Minibinder variants against Chitinophaga sigma-70 region 2

The binder covers a largely helical surface of sigma-70 region 2 from Chitinophaga, where aromatic side chains, valines and threonines lie among charged residues, with loops alongside. All structures and binding effects below are model predictions, and experiments might show something different.

Target sequence: MKRKVEQHNDKQLLRRLRTGDPNALNDAYRQYRVWLLVVATTYLTDEAEAKTLVEDFFIECWDKNLFKDVRVPLRTFLFKTLTERCKKQGIQINMYP

Starting binder sequence: SEEEKKKIEKKVKELYDESESLYKKYEEMHKKGEKASEEEIKKLDDLLKEIYDKILEVKSKLGKTEEDQQLLNALRNARKMVILILEMN

A model of the two together, with the target as the first chain:
């Protein structure tokens, strides 16, 4: 039951994001910020820098309307897009904190 | 408290061993072109969050002794292994 509710919430959240609802952006940030921070700290040893990267990442997704064409689960999109951004900036996973 | 530290040490070892076991499993699956299911991905996400929460707990409750740093390093390595699994999928 909890799993189905969470999946349904994600689909509705993505739908709202596609329509440009700014409250959906805030909701997505609150729901995923800690998760994405954990992911980012694997690449960036400085936690404050990782926090800024996650914040800037969400702003970029919004500003560039990247949610419009997302056809995968929101979690999958966020993970893949964040990690690809880190890799394009030359940040590698082999760093130890 | 010594009792609290031993509970943390036991949990850290459990998280590390689980992450290492899963990393070996999914590395072999990846070589075969097999992917984790959505249910398996959810469990990996939950594990990653649990590791992160324990990192925060160690940082807040334990000092900077060599032993405490070893616990933190083990958690960081577990985190890395789970992230690598997720990247494969």
């Amino acid at each position: 039951m909890k799993r189905k509710v969470e999946q349904h919430n994600d689909k509705q959240l993505l739908r709202r994001l596609r329509t440009g609802d700014p409250n959906a952006l805030n909701d997505a940030y609150r729901q995923y910020r800690v998760w994405l921070l954990v992911v980012a700290t694997t690449y960036l040893t400085d936690e404050a820098e990782a926090k800024t990267l996650v914040e800037d990442f969400f702003i970029e997704c919004w500003d560039k309307n990247l949610f419009k064409d997302v056809r995968v689960p929101l979690r999958t999109f966020l993970f893949k897009t964040l990690t690809e951004r880190c890799k394009k900036q030359g940040i590698q996973i082999n760093m130890y904190p | 408290s010594e009792e609290e530290k031993k509970k943390i040490e036991k949990k850290v070892k459990e998280l590390y061993d689980e992450s290492e076991s899963l990393y070996k499993k999914y590395e072999e699956m990846h070589k075969k072109g097999e992917k984790a299911s959505e249910e398996e991905i959810k469990k990996l996400d939950d594990l990653l969050k649990e590791i992160y929460d324990k990192i925060l707990e160690v940082k807040s409750k334990l000092g900077k002794t060599e032993e405490d740093q070893q616990l933190l390093n083990a958690l960081r390595n577990a985190r890395k292994m789970v992230i690598l699994i997720l990247e494969m999928n």

At the start, helix 2 of the binder lays L48 and Y52 on the target's V34/W35/V38 patch, while its K42, D45 and K59 form salt bridges with target E6, R75 and E47, respectively. Helix 3 covers the target from V38 to Y43 and reaches its F79, K87 and I93. Each trial edits the template, meaning the best design so far, and is compared with it.

Trial 1 makes E87D in helix 3, and predicted binding stays about the same. The glutamate hydrogen-bonds to target Y43, rests on F79 and forms a salt bridge with target K87. The shorter aspartate loses both aromatic partners, but keeps the bridge and adds a backbone hydrogen bond with target K80. Keeping the charge may be enough here. The template is unchanged.

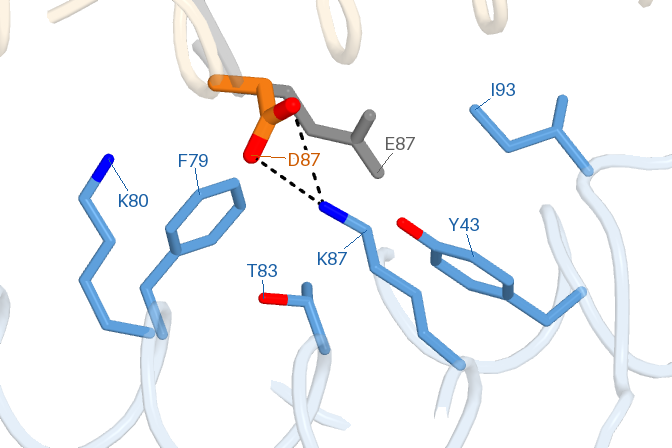
E87D near target Y43, F79, K80 and K87, with the old side chain in gray, the new one in orange and target residues in blue. The close-ups each come from a single predicted structure, whose polar contacts are dashed; only those that persist from model to model count as bonds in the text.

Trial 2, L48Y in helix 2, is predicted to impair binding. The leucine sits against target W35 and V38, whereas the tyrosine variant cannot be placed reliably. A larger ring with a polar tip may fit this nonpolar spot poorly, and L48 stays.

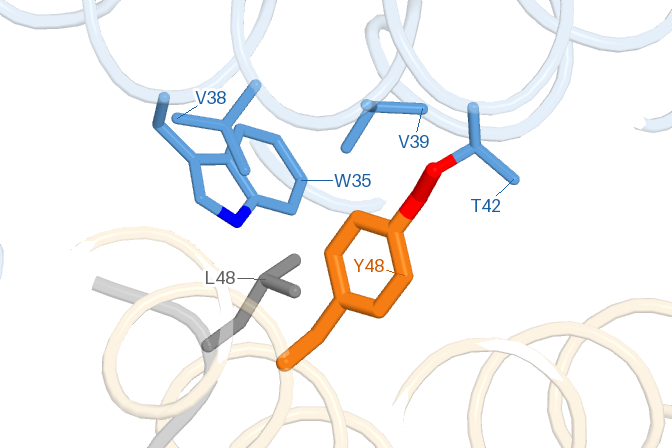
L48Y with target W35, V38, V39 and T42.

With E87M in trial 3, the modelled interaction gets weaker. The variant's position on the target is uncertain, but methionine cannot reproduce the glutamate's salt bridge to target K87. Together with the tolerated aspartate, this suggests that the carboxylate matters more than side-chain length. The edit is dropped.

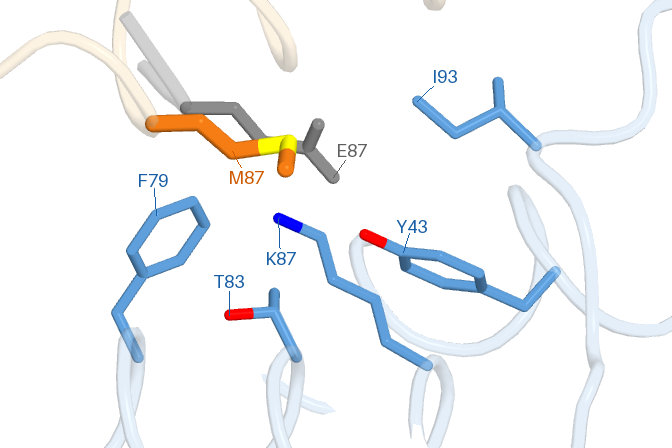
E87M beside target Y43, F79 and K87.

Trial 4 combines K42Q and D45T in helix 2, and the pair is predicted to impair binding. It removes the charges that pair with target E6 and R75, and alters the side chain lying on target W35. No dependable arrangement emerges. Lost salt bridges are a plausible cause, though neither edit can be blamed alone, and neither is kept.

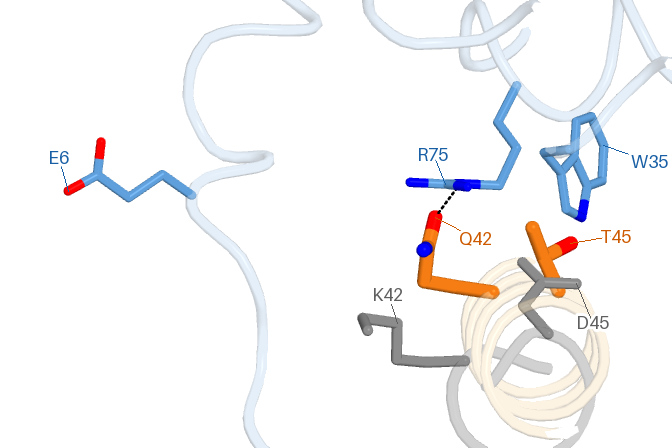
K42Q and D45T with target E6, W35 and R75.

In trial 5, E39K and D45L in helix 2 weaken the modelled interaction. Binder E39 has no steady target partner, while D45 pairs with target R75, which leucine cannot do. The new contacts are uncertain. Loss of the aspartate is shared with trial 4 and may explain both results, although the charge reversal could contribute. The template stands.

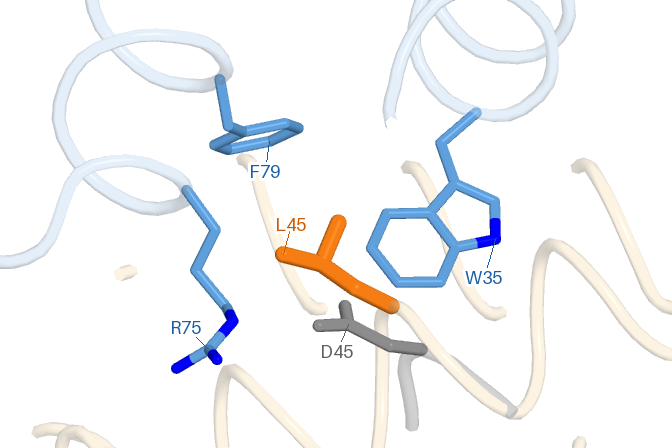
D45L near target W35, R75 and F79.

Trial 6 introduces I83V and M88G in helix 3, with little change in predicted binding. The isoleucine contacts target V39 and T42; valine keeps T42 and trades V39 for Y43. Position 88 has no consistent target contact before or after, and elsewhere binder I41 meets target R75. The pair is not carried forward.

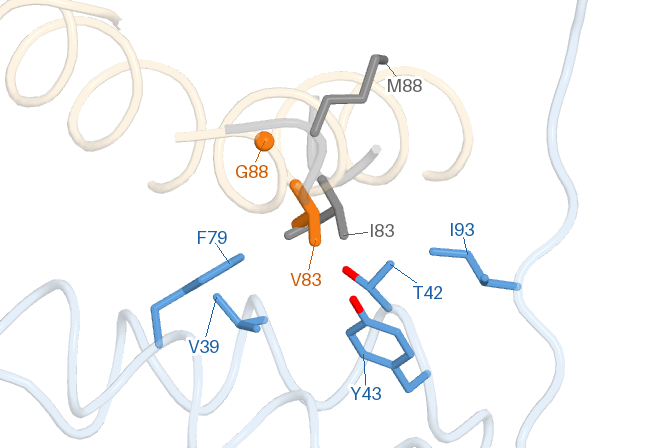
I83V and M88G with target V39, T42 and Y43.

Trial 7 pairs K49R in helix 2 with R79V in helix 3, and the modelled interaction holds roughly level. Position 49 goes from grazing target V34 to grazing K4. Binder R79 lies along target V38 and T41 and hydrogen-bonds to T41, whereas valine only brushes V38 and T42. New contacts from binder N77 and K80 to the target's M95/Y96 tail may offset that loss. The template remains the starting design.

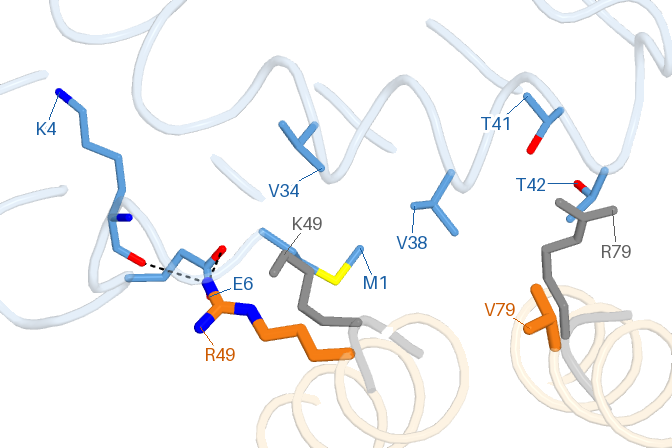
K49R and R79V with target K4, V34, V38, T41 and T42.

Trial 8, K42Q in helix 2 with K80A in helix 3, is predicted to improve binding. Position 42 exchanges its salt bridge with target E6 for contact with R3. Where binder K80 leaned on target I93, alanine lightly meets T42, I93, N94 and M95. Binder N77 now contacts target M95 and hydrogen-bonds to the Y96 backbone, and binder R79 gains a hydrogen bond to target T42. A small residue at 80 may let the target's tail settle closer, but the edits are not tested separately. Both enter the template.

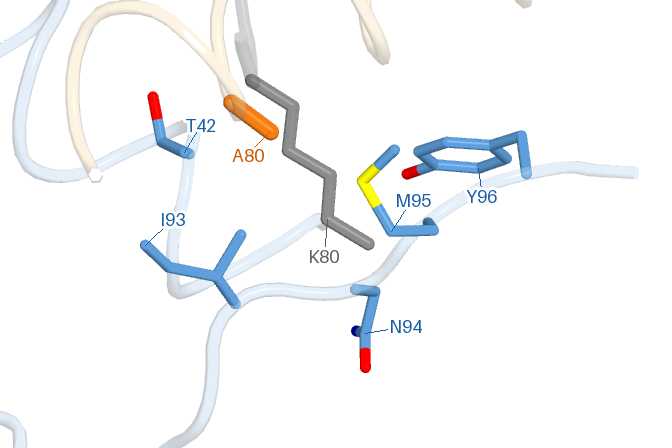
K80A with target T42, I93, N94, M95 and Y96.

Trial 9 puts L86K in helix 3, and the modelled interaction gets much weaker. The leucine covers target F79, and the lysine variant has no trustworthy placement. A positive charge probably suits this aromatic surface badly, especially with target R75 nearby. L86 is retained.

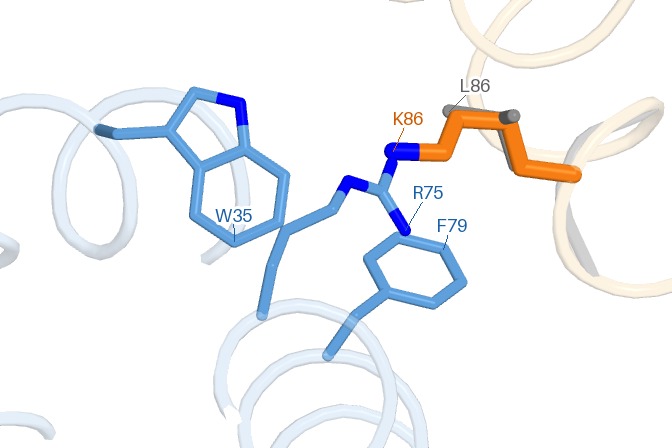
L86K, laid onto the template's pose, with target W35, R75 and F79.

In trial 10, K49L in helix 2 is predicted to improve binding greatly. The lysine has no steady partner in this template. Leucine nestles between the target's N-terminal R3, K4 and V5 and its helical V34 and W35. Binder Q42 and D45 also gain contact with target V5, and binder I41 with target R75. A nonpolar side chain seems to gather the loop against the helical patch, where a lysine would face like charges. K49L joins the template.

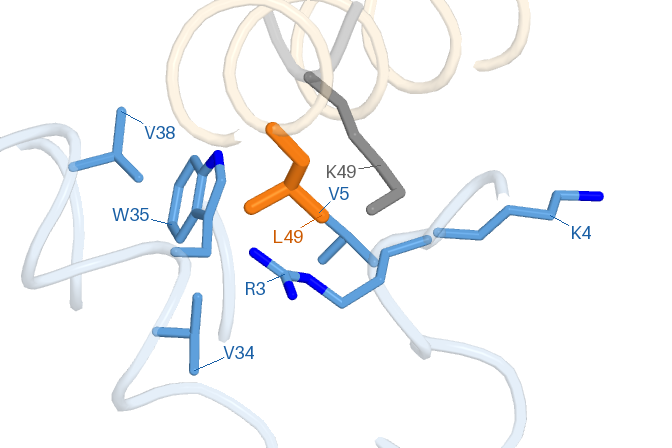
K49L among target R3, K4, V5, V34 and W35.

Trial 11 tests L48H, which is predicted to impair binding. Leucine's contact with target W35 disappears; histidine keeps V38, reaches V39 and hydrogen-bonds to T42. Meanwhile binder R79 loses its own bond to T42 and its packing against V38 and T41, and binder K11 comes near the like charge of target K2. As with tyrosine, a polar ring appears to suit this site less well than leucine, which stays.

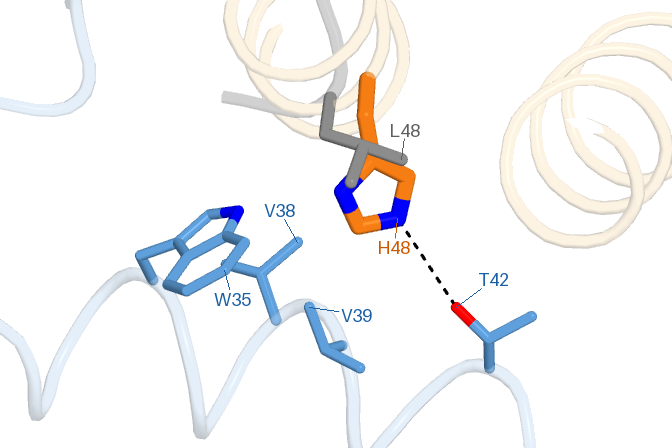
L48H with target W35, V38, V39 and T42.

With I41R in helix 2, trial 12 gives a weaker modelled interaction. Both side chains lie against target R75, but arginine brings a positive charge close to it, so repulsion is a likely cause. Binder R79 also loses contacts with target T41, although binder Q42 gains packing with target Q7. The edit is set aside.

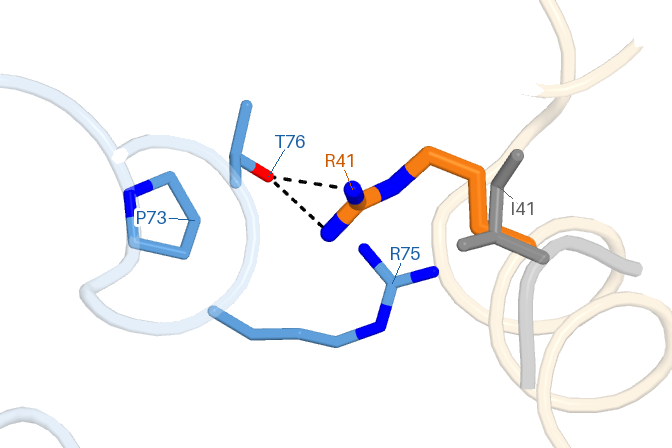
I41R beside target P73, R75 and T76.

Trial 13, I83R, is predicted to impair binding severely. The isoleucine fits against target V39, T42 and Y43, and arginine retains only Y43. Losses spread across the interface: binder Q42 gives up its hydrogen bond to target Q7, and binder L49 and N73 part from target W35 and Y96, respectively. The site probably cannot accommodate a long, charged side chain. The template is unchanged.

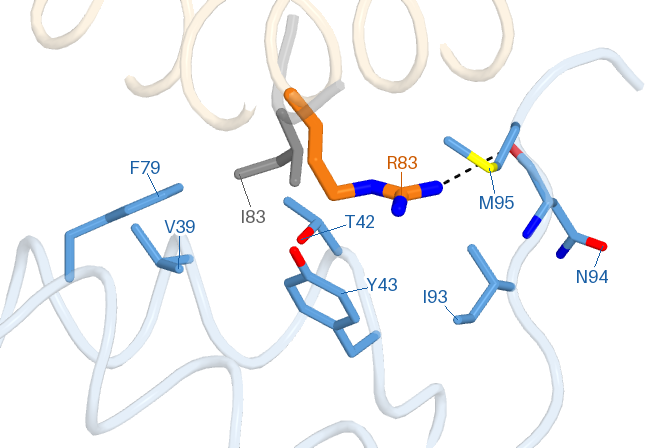
I83R with target V39, T42, Y43 and F79.

Trial 14 makes I83V alone, and the modelled interaction gets stronger. Valine keeps target T42 and exchanges V39 and Y43 for F79. The smaller branched residue may seat helix 3 more comfortably. The same edit brought no gain in trial 6, so its benefit seems to depend on the newer template or on keeping binder M88. I83V is carried forward.

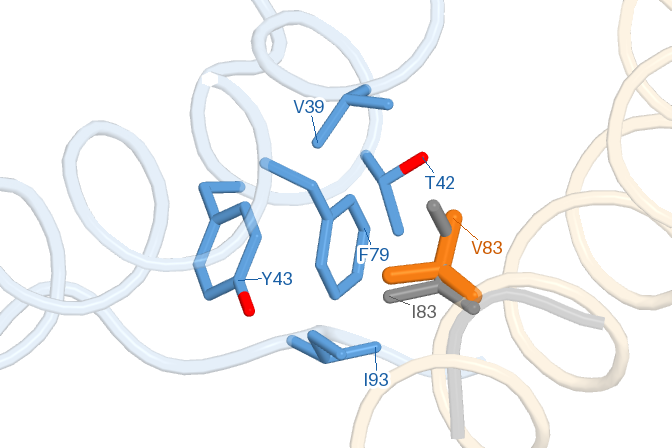
I83V with target V39, T42, Y43 and F79.

In trial 15, R79H is predicted to impair binding. Like arginine, histidine contacts target V38, T41 and T42 and hydrogen-bonds to T42, but it replaces the bonds to T41 with one to the V38 backbone. Binder D45 loses its bond to target Q7 and its packing on R75, and binder Y52 leaves target V34. Since valine was tolerated at 79 in trial 7, albeit in another context, these wider shifts may matter more than the T41 bonds. R79 stays.

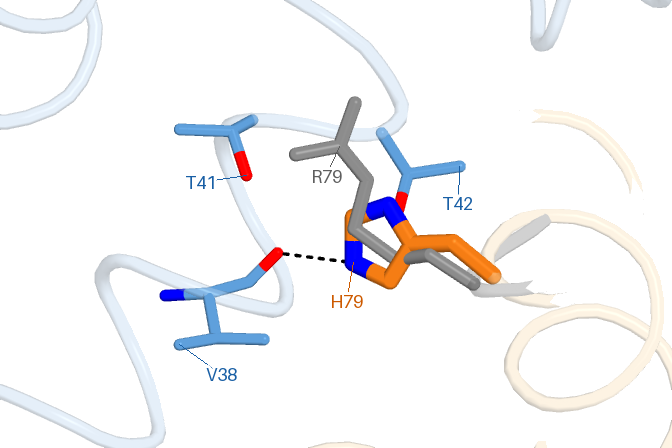
R79H near target V38, T41 and T42.

Trial 16 brings L48R and E50M into helix 2, and the modelled interaction becomes far weaker. In the template these positions contact target V38 and K2, respectively; the variant's contacts cannot be assigned with confidence. A charge on the nonpolar patch is a likely problem, given the other results at 48, but removing an acid beside the basic loop may also count. Both edits are dropped.

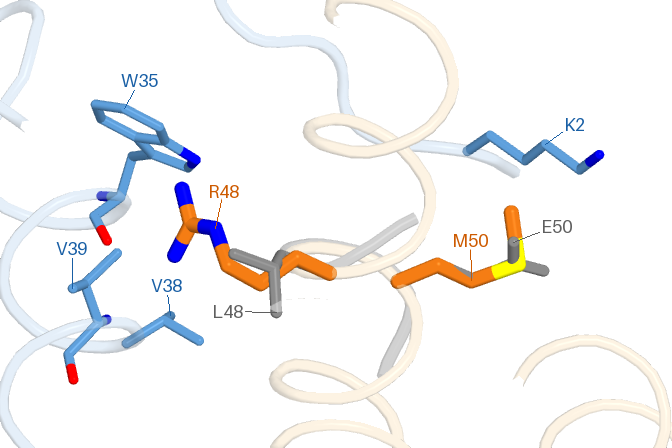
L48R and E50M, laid onto the template's pose, with target K2, W35, V38 and V39.

Trial 17, D45A with E50D, is predicted to impair binding. Position 50 keeps its charge and its contact with target K2. Alanine at 45 still touches target V5 and W35 and adds a backbone hydrogen bond with W35, but loses the bond to Q7 and the salt bridge to R75, which pairs with binder E38 instead. D45A looks the likelier cause, though it is not isolated. The template stands.

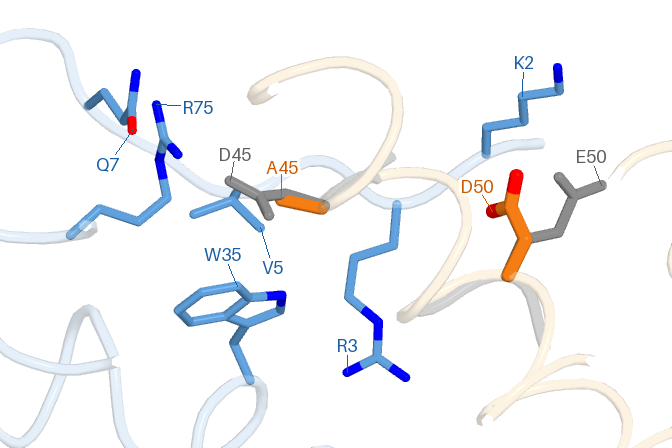
D45A and E50D with target K2, V5, Q7, W35 and R75.

For trial 18, N73R and L86M in helix 3 leave predicted binding essentially unchanged. Position 73 stays against target Y96. Methionine preserves leucine's contact with target F79 and extends to W35, suggesting that another nonpolar residue can serve at 86. Gains elsewhere, such as binder M81 meeting target M95, come with losses, including the bond from binder R79 to target T42. Neither edit is adopted.

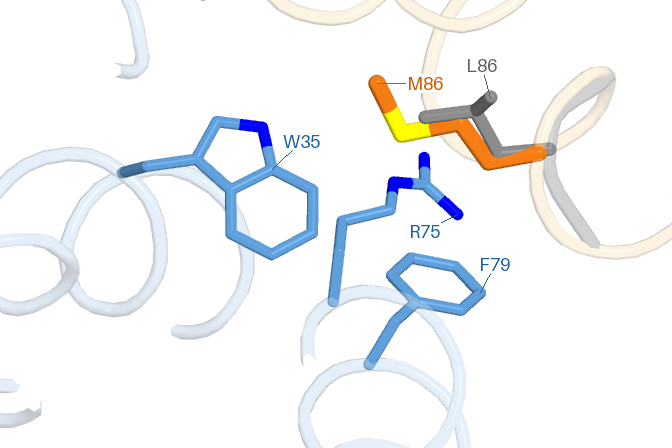
L86M with target W35, R75 and F79.

Trial 19 makes L49R, and the modelled interaction weakens sharply. Leucine links the target's N-terminal loop with V34 and W35, whereas arginine only skims V34 and V38. Binder Q42 shifts to target R3 and loses its hydrogen bonds to V5 and Q7, and binder D45 also parts from V5. Like the original lysine, arginine seems unable to hold this basic loop in place. L49 stays.

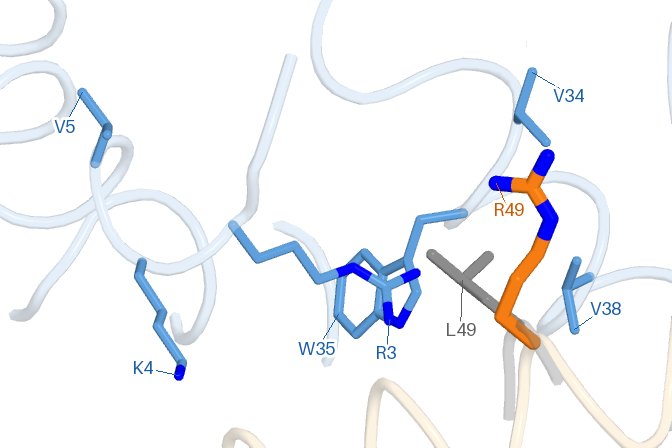
L49R among target R3, K4, V5, V34, W35 and V38.

The best design is the template from trial 14, carrying K42Q, K49L, K80A and I83V. It is predicted to bind far better than the start, and its interface is modelled with confidence.

Final binder sequence: SEEEKKKIEKKVKELYDESESLYKKYEEMHKKGEKASEEEIQKLDDLLLEIYDKILEVKSKLGKTEEDQQLLNALRNARAMVVLILEMN

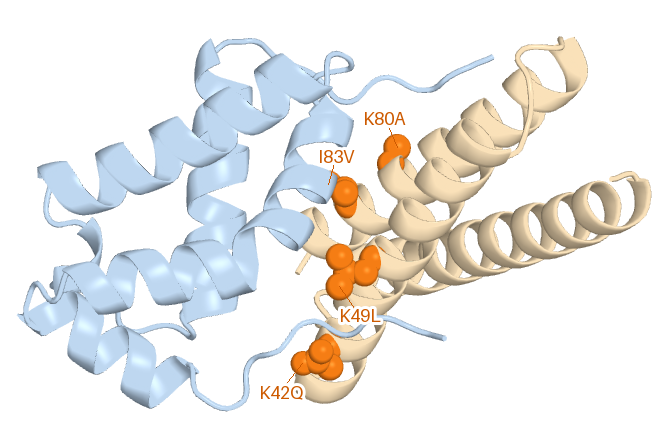
The final complex, with the target in pale blue, the binder in pale orange and side chains that differ from the start as orange spheres.

On binder helix 2, the predictions favor leucine at 49, between the target's N-terminal loop and V34/W35, and leucine at 48 against target V38. Polar residues surround them: binder Q42 and D46 hydrogen-bond to the loop backbone, and binder D53 pairs with target R3. Facing target R75, isoleucine at 41 and aspartate at 45 are favored, although the evidence for the aspartate comes from paired edits.

On helix 3, they favor a compact nonpolar residue at 83, leucine or possibly methionine at 86 over target F79, and an acid at 87 facing target K87. Arginine at 79 does better than histidine along target T41 and T42. Alanine at 80, favored together with glutamine at 42, accompanies contact between binder N77 and the target's C-terminal tail. The changes to avoid are polar rings at 48, removal of the acids at 45 and 87, and positive charge at 41, 49, 83, 86 and probably 48, where this target is predicted to prefer nonpolar side chains.